User: The target is UDP-N-acetylmuramoyl-tripeptide-D-alanyl-D-alanine ligase from the Chlorella clade, possibly just one domain: MVGLIRQARSAATAELDPEYRMALARTRQATAIHRAIGFLITGSRARAHVEVRRALHQNSTCRAPLLSTQHSKADLAELYRLHLQESEVPADFGKLLQLRALLDLDFEAAEQIEQEVAQQAAFNI

The starting binder is an 87-residue minibinder: LEEALAELRSSKGSLGSYADLVEYVVRRIERAGPVEAVAIVTRAIVDIRADFADADGADAEESARDVAAIVDFLSDFLAEQLRERAQ

Predicted complex (target, then binder):
Amino acid sequence: MVGLIRQARSAATAELDPEYRMALARTRQATAIHRAIGFLITGSRARAHVEVRRALHQNSTCRAPLLSTQHSKADLAELYRLHLQESEVPADFGKLLQLRALLDLDFEAAEQIEQEVAQQAAFNI
Amino acid sequence: LEEALAELRSSKGSLGSYADLVEYVVRRIERAGPVEAVAIVTRAIVDIRADFADADGADAEESARDVAAIVDFLSDFLAEQLRERAQ
């Protein structure tokens, strides 16, 4: 009995493994983006935005090449636009850089989307 | 194994989202003792199912099927590893 308890405690240390935590964070990011695209396609913009924010809250800076092989670049780019349009407060620049990396957006694509969103907001004043 | 991992990475939908975690778990339990291997798989299943607990909307049934498939894969891989070591 004591040996089983000590084995269980030893097994629990796997939860603290940095590589495991990183793999879990990547998985949660990818799952959230997949759900966000599904919600966006079905017109549920508020739910899509919640999932984008969930992906950003994961503590991972790893590249996400699986996202670009699972989803079109256009769908990933539309999540960036959604985030800019639906955010009620100015986005933290560090978070925007993380989102660009997650969505595989190069500098020009991200800047173009930001300009388009800003121009649309100016028209609505 | 490598073929299964490659197939998982190319999968569409939420199934492919698990590729990094599944690869980590598989590689880790190949090096782990039996008790540690069970603990790692158990933790992964708990974490994967925790994400599903909040799912709703149009893709909830797909997500449930994908979670079940990943859980079954990890459980079967663990059982095979433990069987091979017993021989």
């Amino acid at each position: 009995m004591v040996g089983l308890i000590r084995q269980a405690r030893s097994a629990a240390t796997a939860e603290l493994d940095p590589e495991y935590r990183m793999a879990l964070a990547r998985t949660r990011q990818a799952t959230a983006i997949h759900r966000a695209i599904g919600f966006l396609i079905t017109g549920s913009r508020a739910r899509a935005h919640v999932e984008v924010r969930r992906a950003l809250h994961q503590n991972s800076t790893c590249r996400a090449p699986l996202l670009s092989t699972q989803h079109s670049k256009a769908d990933l780019a539309e999540l960036y636009r959604l985030h800019l349009q639906e955010s009620e407060v100015p986005a933290d620049f560090g978070k925007l850089l993380q989102l660009r990396a997650l969505l595989d957006l190069d500098f020009e694509a991200a800047e173009q989307i930001e300009q388009e969103v800003a121009q649309q907001a100016a028209f609505n004043i | 194994l490598e073929e299964a991992l490659a197939e998982l990475r190319s999968s569409k939908g939420s199934l492919g989202s698990y590729a990094d975690l599944v690869e980590y778990v598989v590689r880790r339990i190949e090096r782990a003792g039996p008790v540690e291997a069970v603990a790692i798989v158990t933790r992964a299943i708990v974490d994967i199912r925790a994400d599903f607990a909040d799912a709703d909307g149009a893709d909830a049934e797909e997500s449930a099927r994908d979670v079940a498939a990943i859980v079954d894969f990890l459980s079967d891989f663990l059982a095979e590893q433990l069987r091979e070591r017993a021989q």

Where do they meet?

Advisor: On a mostly helical face of the target. The binder's second helix runs past target Y20, A23, T27 and H34, and its third past target Q7, A11, E15 and R28. All structures and outcomes here are model predictions, plausible but untested. Each step mutates the template, meaning the best binder so far, and is compared with it.

User: Binder R43, in the third helix, touches target Y20 and forms a salt bridge with E15. Does R43L improve recognition of the target?

Advisor: Yes, predicted recognition improves, and R43L enters the template. Leucine rests against target A14, E15 and Y20. A compact hydrophobic group probably suits this patch better than a long charged one.

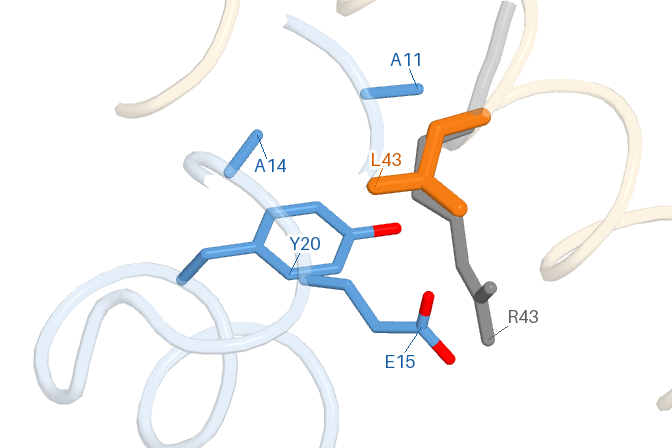
R43L beside target A11, A14, E15 and Y20, with the old side chain gray, the new one orange and target residues blue. In every panel, a dashed line is a polar contact in that particular model; the description keeps to bonds found in a majority of the models.

User: Binder D20 touches target R26, binder V35 meets target R6 and Q7, and binder V38 grazes that glutamine. Is D20N/V35I/V38A favourable or unfavourable for binding?

Advisor: Unfavourable, by prediction. The mutated residues keep their partners, and N20 adds target L67, while binder Y24 loses packing against target D17. These small changes single out no cause.

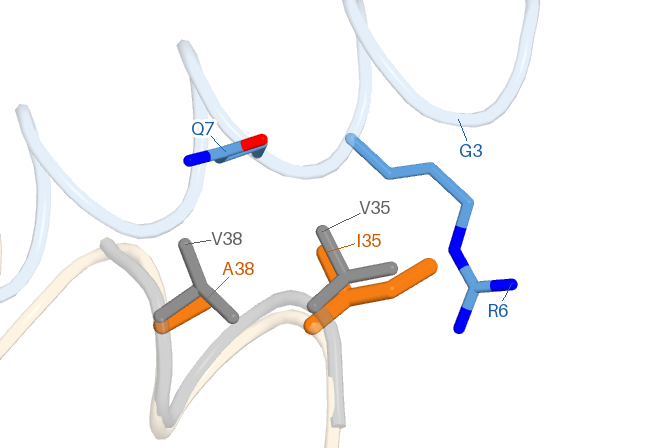
V35I and V38A near target G3, R6 and Q7.

User: Binder R9, in the first helix, brushes target T69, and binder I40 brushes target A14. Is R9V/D20W/I40Y, which also replaces the aspartate beside target R26, an upgrade?

Advisor: No, more of a predicted sidegrade, so the template stays. V9 has no lasting contact, W20 reaches target A30 and L66, and Y40 meets target A14 and Y20 and hydrogen-bonds to D17. Binder Y18 loses target T31. Gains and losses may cancel.

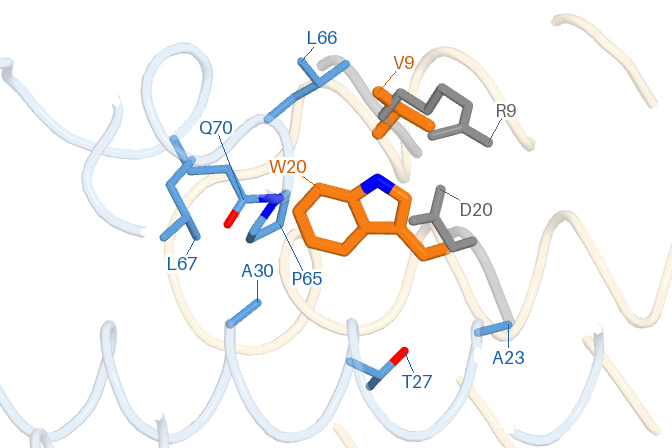
D20W and R9V, with target residues including A30, L66 and Q70.

User: Binder Y24, in the second helix, hydrogen-bonds to target D17 and lies against E19, Y20 and A23. Does Y24F weaken or strengthen binding?

Advisor: It sharply weakens predicted binding, leaving no reliable placement for the binder. Phenylalanine lacks the hydroxyl, so this template may depend on that hydrogen bond.

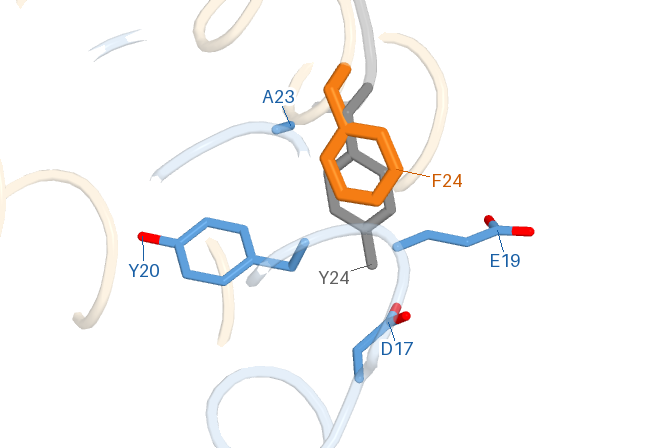
Y24F among target D17, E19, Y20 and A23.

User: Binder R28 pairs with target D17, and binder L43 sits against target A14, E15 and Y20. Does R28F/L43F leave binding intact?

Advisor: No, predicted binding is badly impaired, and the complex becomes uncertain. Losing the salt bridge or crowding position 43 with a ring could each be responsible.

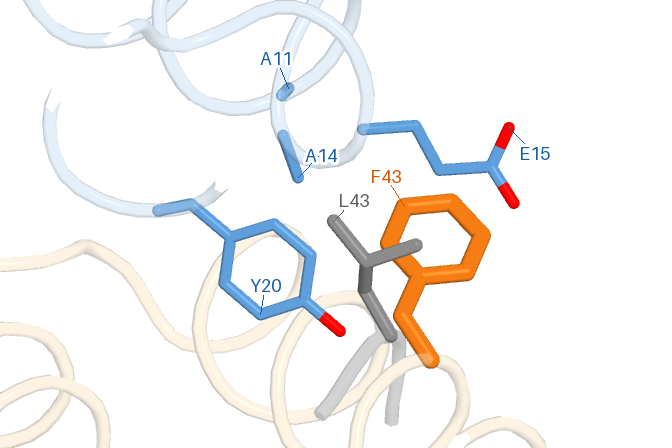
L43F beside target A11, A14, E15 and Y20.

User: Binder Y18, in the second helix, leans on target T27 and T31. Does Y18L give better recognition?

Advisor: No, predicted recognition worsens, and the binder's position is unresolved. Leucine may cover the threonines less well than a broad, flat ring does.

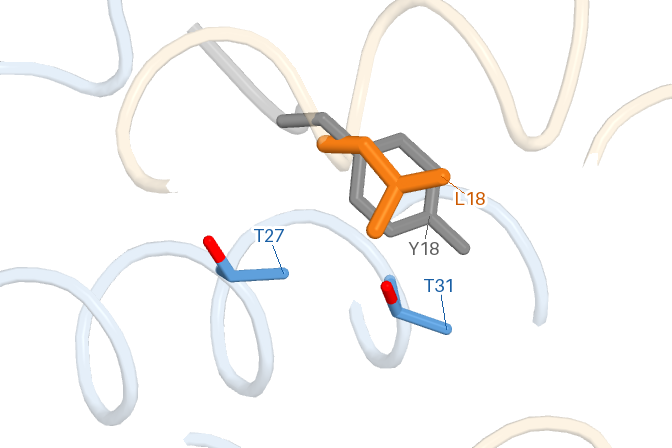
Y18L beside target T27 and T31.

User: Binder S14 touches target H34, binder S17 meets target A30 and T31, and binder L43 still adjoins target E15. How does S14N/S17G/L43E affect binding?

Advisor: Very unfavourably in the model, with no dependable arrangement of the pair. Glutamate could repel target E15, and glycine could loosen the second helix, but their effects cannot be separated.

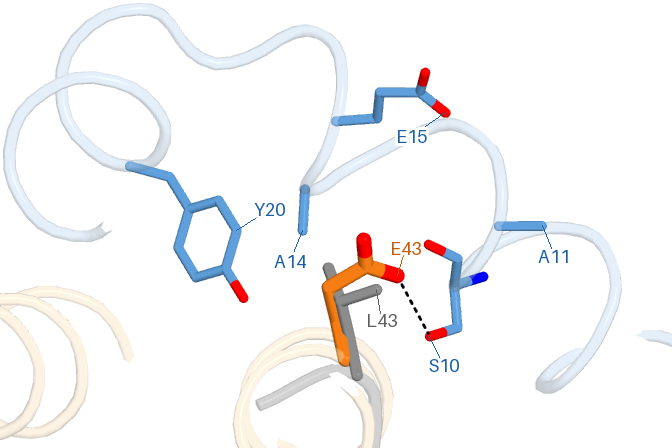
L43E near target A11, A14, E15 and Y20.

User: Binder L21, midway along the second helix, nestles against target Y20, A23 and L24. Is L21A an upgrade?

Advisor: No, a large predicted downgrade, with no trustworthy docking. Alanine probably leaves a hollow in the hydrophobic middle of the interface.

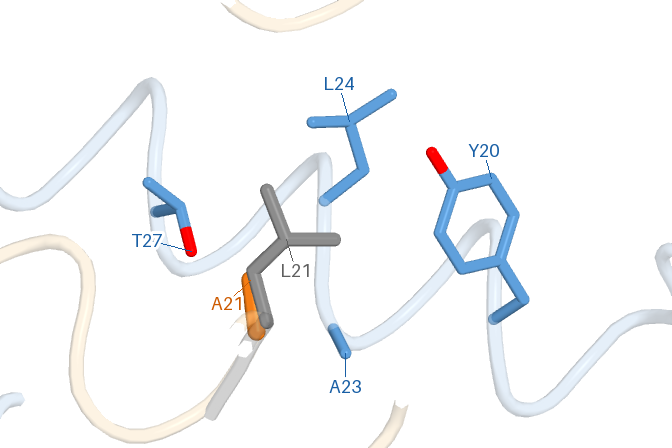
L21A facing target Y20, A23, L24 and T27.

User: Take binder S14 by target H34, binder S17 by target A30 and T31, and binder V35 by target R6 and Q7. Does S14G/S17A/V35D weaken or strengthen binding?

Advisor: It strengthens predicted binding, and all three mutations join the template. G14 only skims target H34, A17 keeps the serine's partners, and D35 forms a salt bridge with target R6 while still touching Q7. The charge pair and alanine's preference for helices may both help.

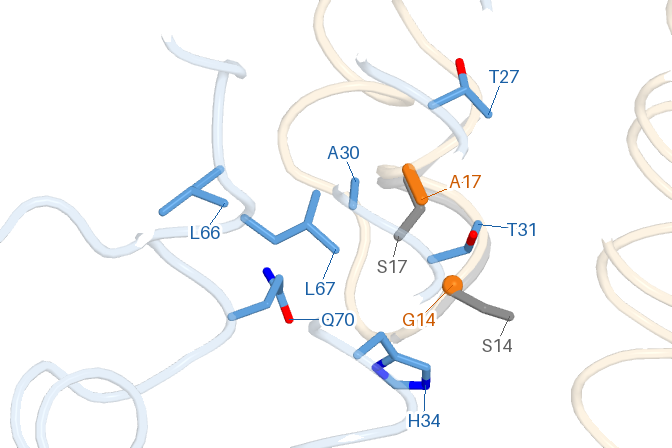
S17A and S14G near target A30, T31 and H34.

User: Binder D47, in the third helix, hydrogen-bonds to target Y20, touches L24 and pairs with R28. Binder Y24 still bonds to target D17. Does Y24L/D47V leave binding intact?

Advisor: No, it impairs predicted binding, and the binder shifts. The leucine retains only target Y20, the valine touches target L24 and R28, and the third helix loses contact with target Q7 and S10. Although binder D51 picks up target R28, the lost hydrogen bonds may have held the alignment.

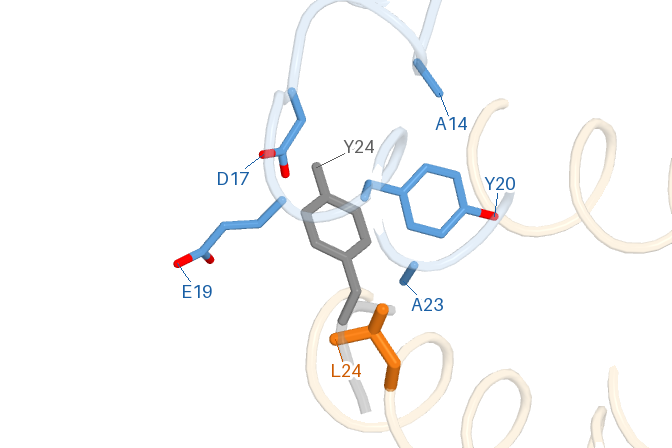
Y24L near target D17, E19, Y20 and A23.

User: Binder G16, early in the second helix, has no consistent target contact. Does G16R improve recognition?

Advisor: No, predicted recognition is far worse, and no clear binding mode emerges. The contacts don't explain it, though arginine may be hard to accommodate here.

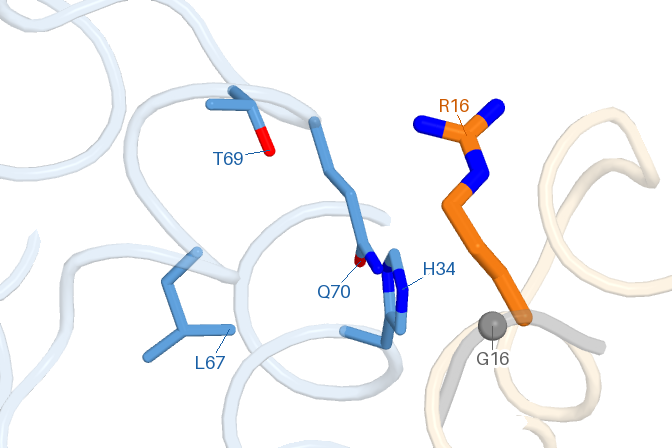
G16R near target H34, L67, T69 and Q70.

User: Binder Y24 bonds to target D17 and covers E19 and Y20. Is Y24S favourable or unfavourable?

Advisor: Unfavourable for predicted binding. Serine only brushes target E19, Y20 and A23. Binder V25 and R28 gain contacts, while binder D35 and A39 lose target Q7. A hydroxyl on so short a side chain apparently cannot replace the ring's reach and surface.

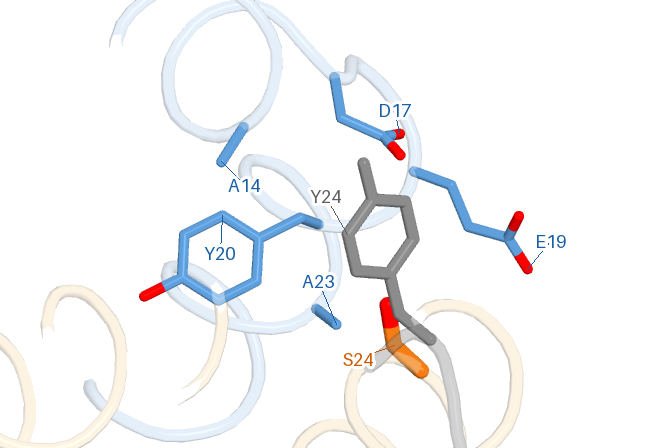
Y24S among target D17, E19, Y20 and A23.

User: Binder G13, at the start of the second helix, lightly touches target H34 and Q70, and binder D20 meets target A23 and R26. Is G13P/D20P an upgrade?

Advisor: Yes, a predicted upgrade, and both prolines enter the template. P13 rests against target Q70 and H71, while P20 keeps the aspartate's partners. Proline often disrupts helices, but here it may fix a useful backbone shape and add nonpolar surface. Neither can be credited alone.

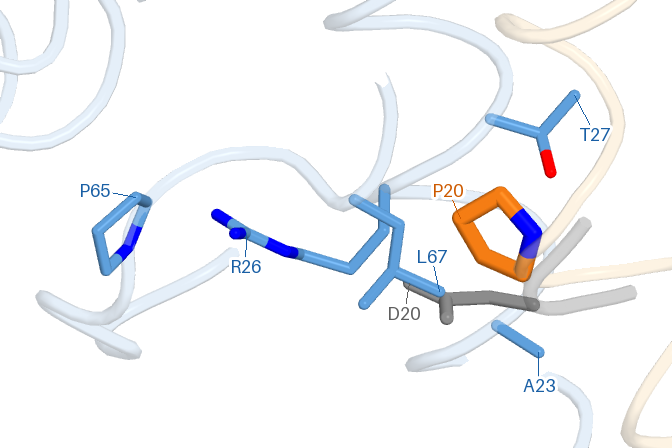
D20P near target A23, R26 and T27.

User: Binder Y18 touches target T27 and T31, binder L21 meets target Y20, L24 and T27, and binder Y24 bonds to target D17. Does Y18K/L21Y/Y24H weaken or strengthen binding?

Advisor: It greatly weakens predicted binding, and the model cannot settle on a complex. Each position has already suffered from a lone mutation, so any of them could contribute.

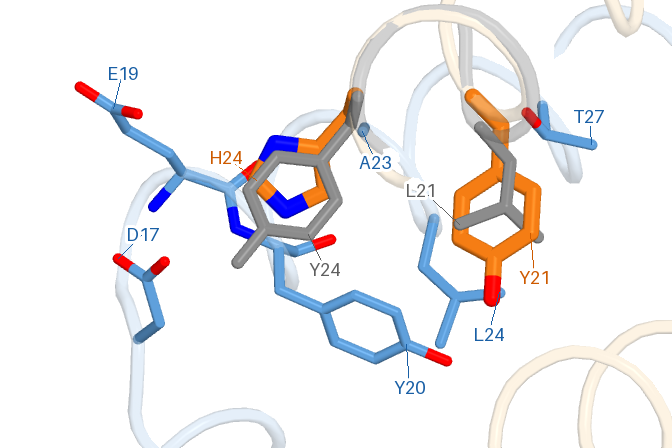
L21Y and Y24H laid onto the template's pose, near target D17, Y20, L24 and T27.

User: In this template, binder Y24 again bonds to target D17 and lies against E19, Y20 and A23. Does Y24F leave binding intact?

Advisor: Yes, predicted binding is essentially untouched, and the template keeps tyrosine. Phenylalanine preserves the packing without the hydrogen bond, and binder D56 pairs with target R47. Since Y24F was so damaging earlier, the mutations adopted in between probably make the hydroxyl dispensable.

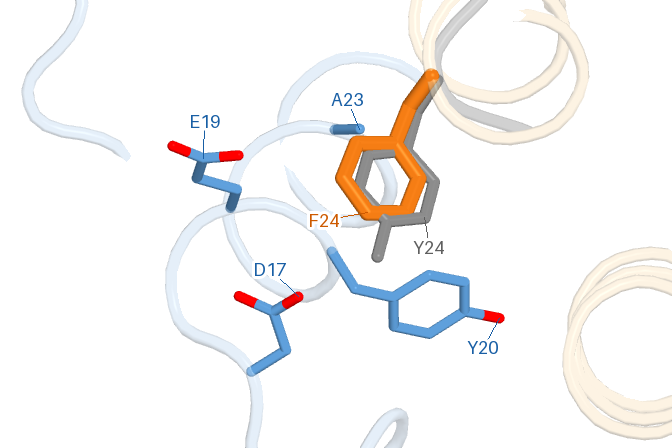
Y24F beside target D17, E19, Y20 and A23.

User: Binder G16 grazes target S68, binder E36 touches target S10, and binder D47 engages target Y20, L24 and R28. Does G16E/E36D/D47L improve recognition?

Advisor: No, predicted recognition worsens and the binder repositions. E16 hydrogen-bonds to target S68, D36 loses its contact, and L47 moves to target A14 and Y20. Binder L21 also loses target L24 and its backbone bond with T27. Both variants replacing D47 shift, suggesting an anchoring role, though neither isolates it.

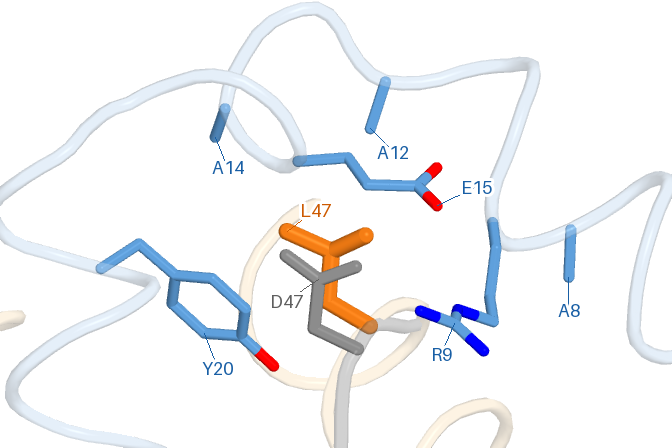
D47L near target A14, E15 and Y20, with the old binder laid onto the new pose.

User: Binder A55, in the loop after the third helix, touches target R35. Is A55G favourable or unfavourable?

Advisor: Neither; it looks neutral in the prediction, and alanine stays. Glycine makes only faint contact with target R35, so the methyl group probably contributes little.

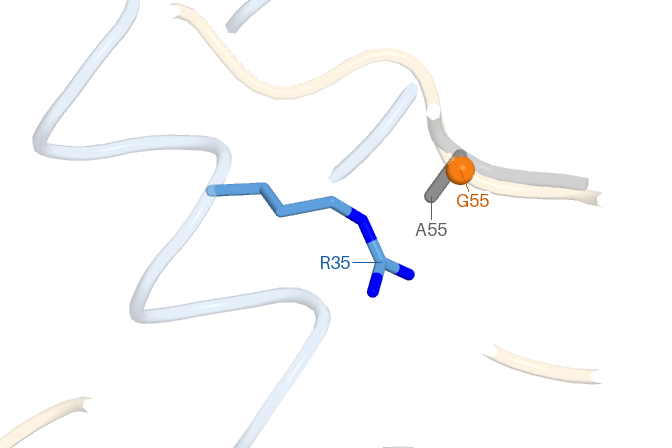
A55G beside target R35.

User: Binder D56, in the same loop, has no persistent target contact. Is D56P an upgrade?

Advisor: Yes, a predicted upgrade, and it is kept. Proline only skims target R35. Binder D51 trades its bonds with target T31 and R35 for a salt bridge with target R28, and binder D54 pairs with target R54. The benefit is probably indirect, with a stiffer loop positioning these aspartates.

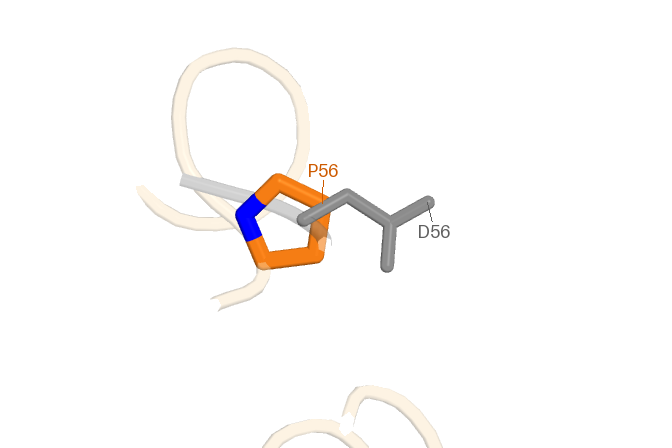
D56P, with no target residue close enough to be drawn.

User: Which design is best overall?

Advisor: The one carrying G13P/S14G/S17A/D20P/V35D/R43L/D56P. It is predicted to bind far better than the start, with a confidently modelled interface: LEEALAELRSSKPGLGAYAPLVEYVVRRIERAGPDEAVAIVTLAIVDIRADFADAPGADAEESARDVAAIVDFLSDFLAEQLRERAQ

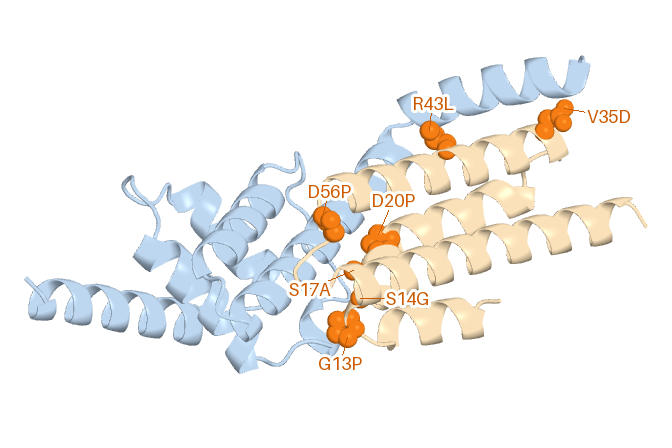
The final complex, target pale blue and binder pale orange, with side chains that differ from the start as orange spheres.

User: What does this target want from a binder?

Advisor: The predictions favour a hydrophobic centre around target Y20, with leucines at binder positions 21 and 43. They also favour tyrosine at binder 18, over target T27 and T31, and an aromatic ring at binder 24. Tyrosine is safest there, since phenylalanine is tolerated in only one of two backgrounds.

Around that centre, they favour aspartates: binder D47 bonding to target Y20, and binder D35, D51 and D54 by target R6, R28 and R54 respectively. Proline suits binder loop position 56. Prolines at 13 and 20 and small residues at 14 and 17 also fit, though that evidence comes from combined mutations.

They argue against shrinking binder L21, replacing the rings at 18 or 24 with smaller side chains, and putting arginine at 16. More tentatively, they disfavour phenylalanine or glutamate at binder 43 and hydrophobic replacements for binder D47.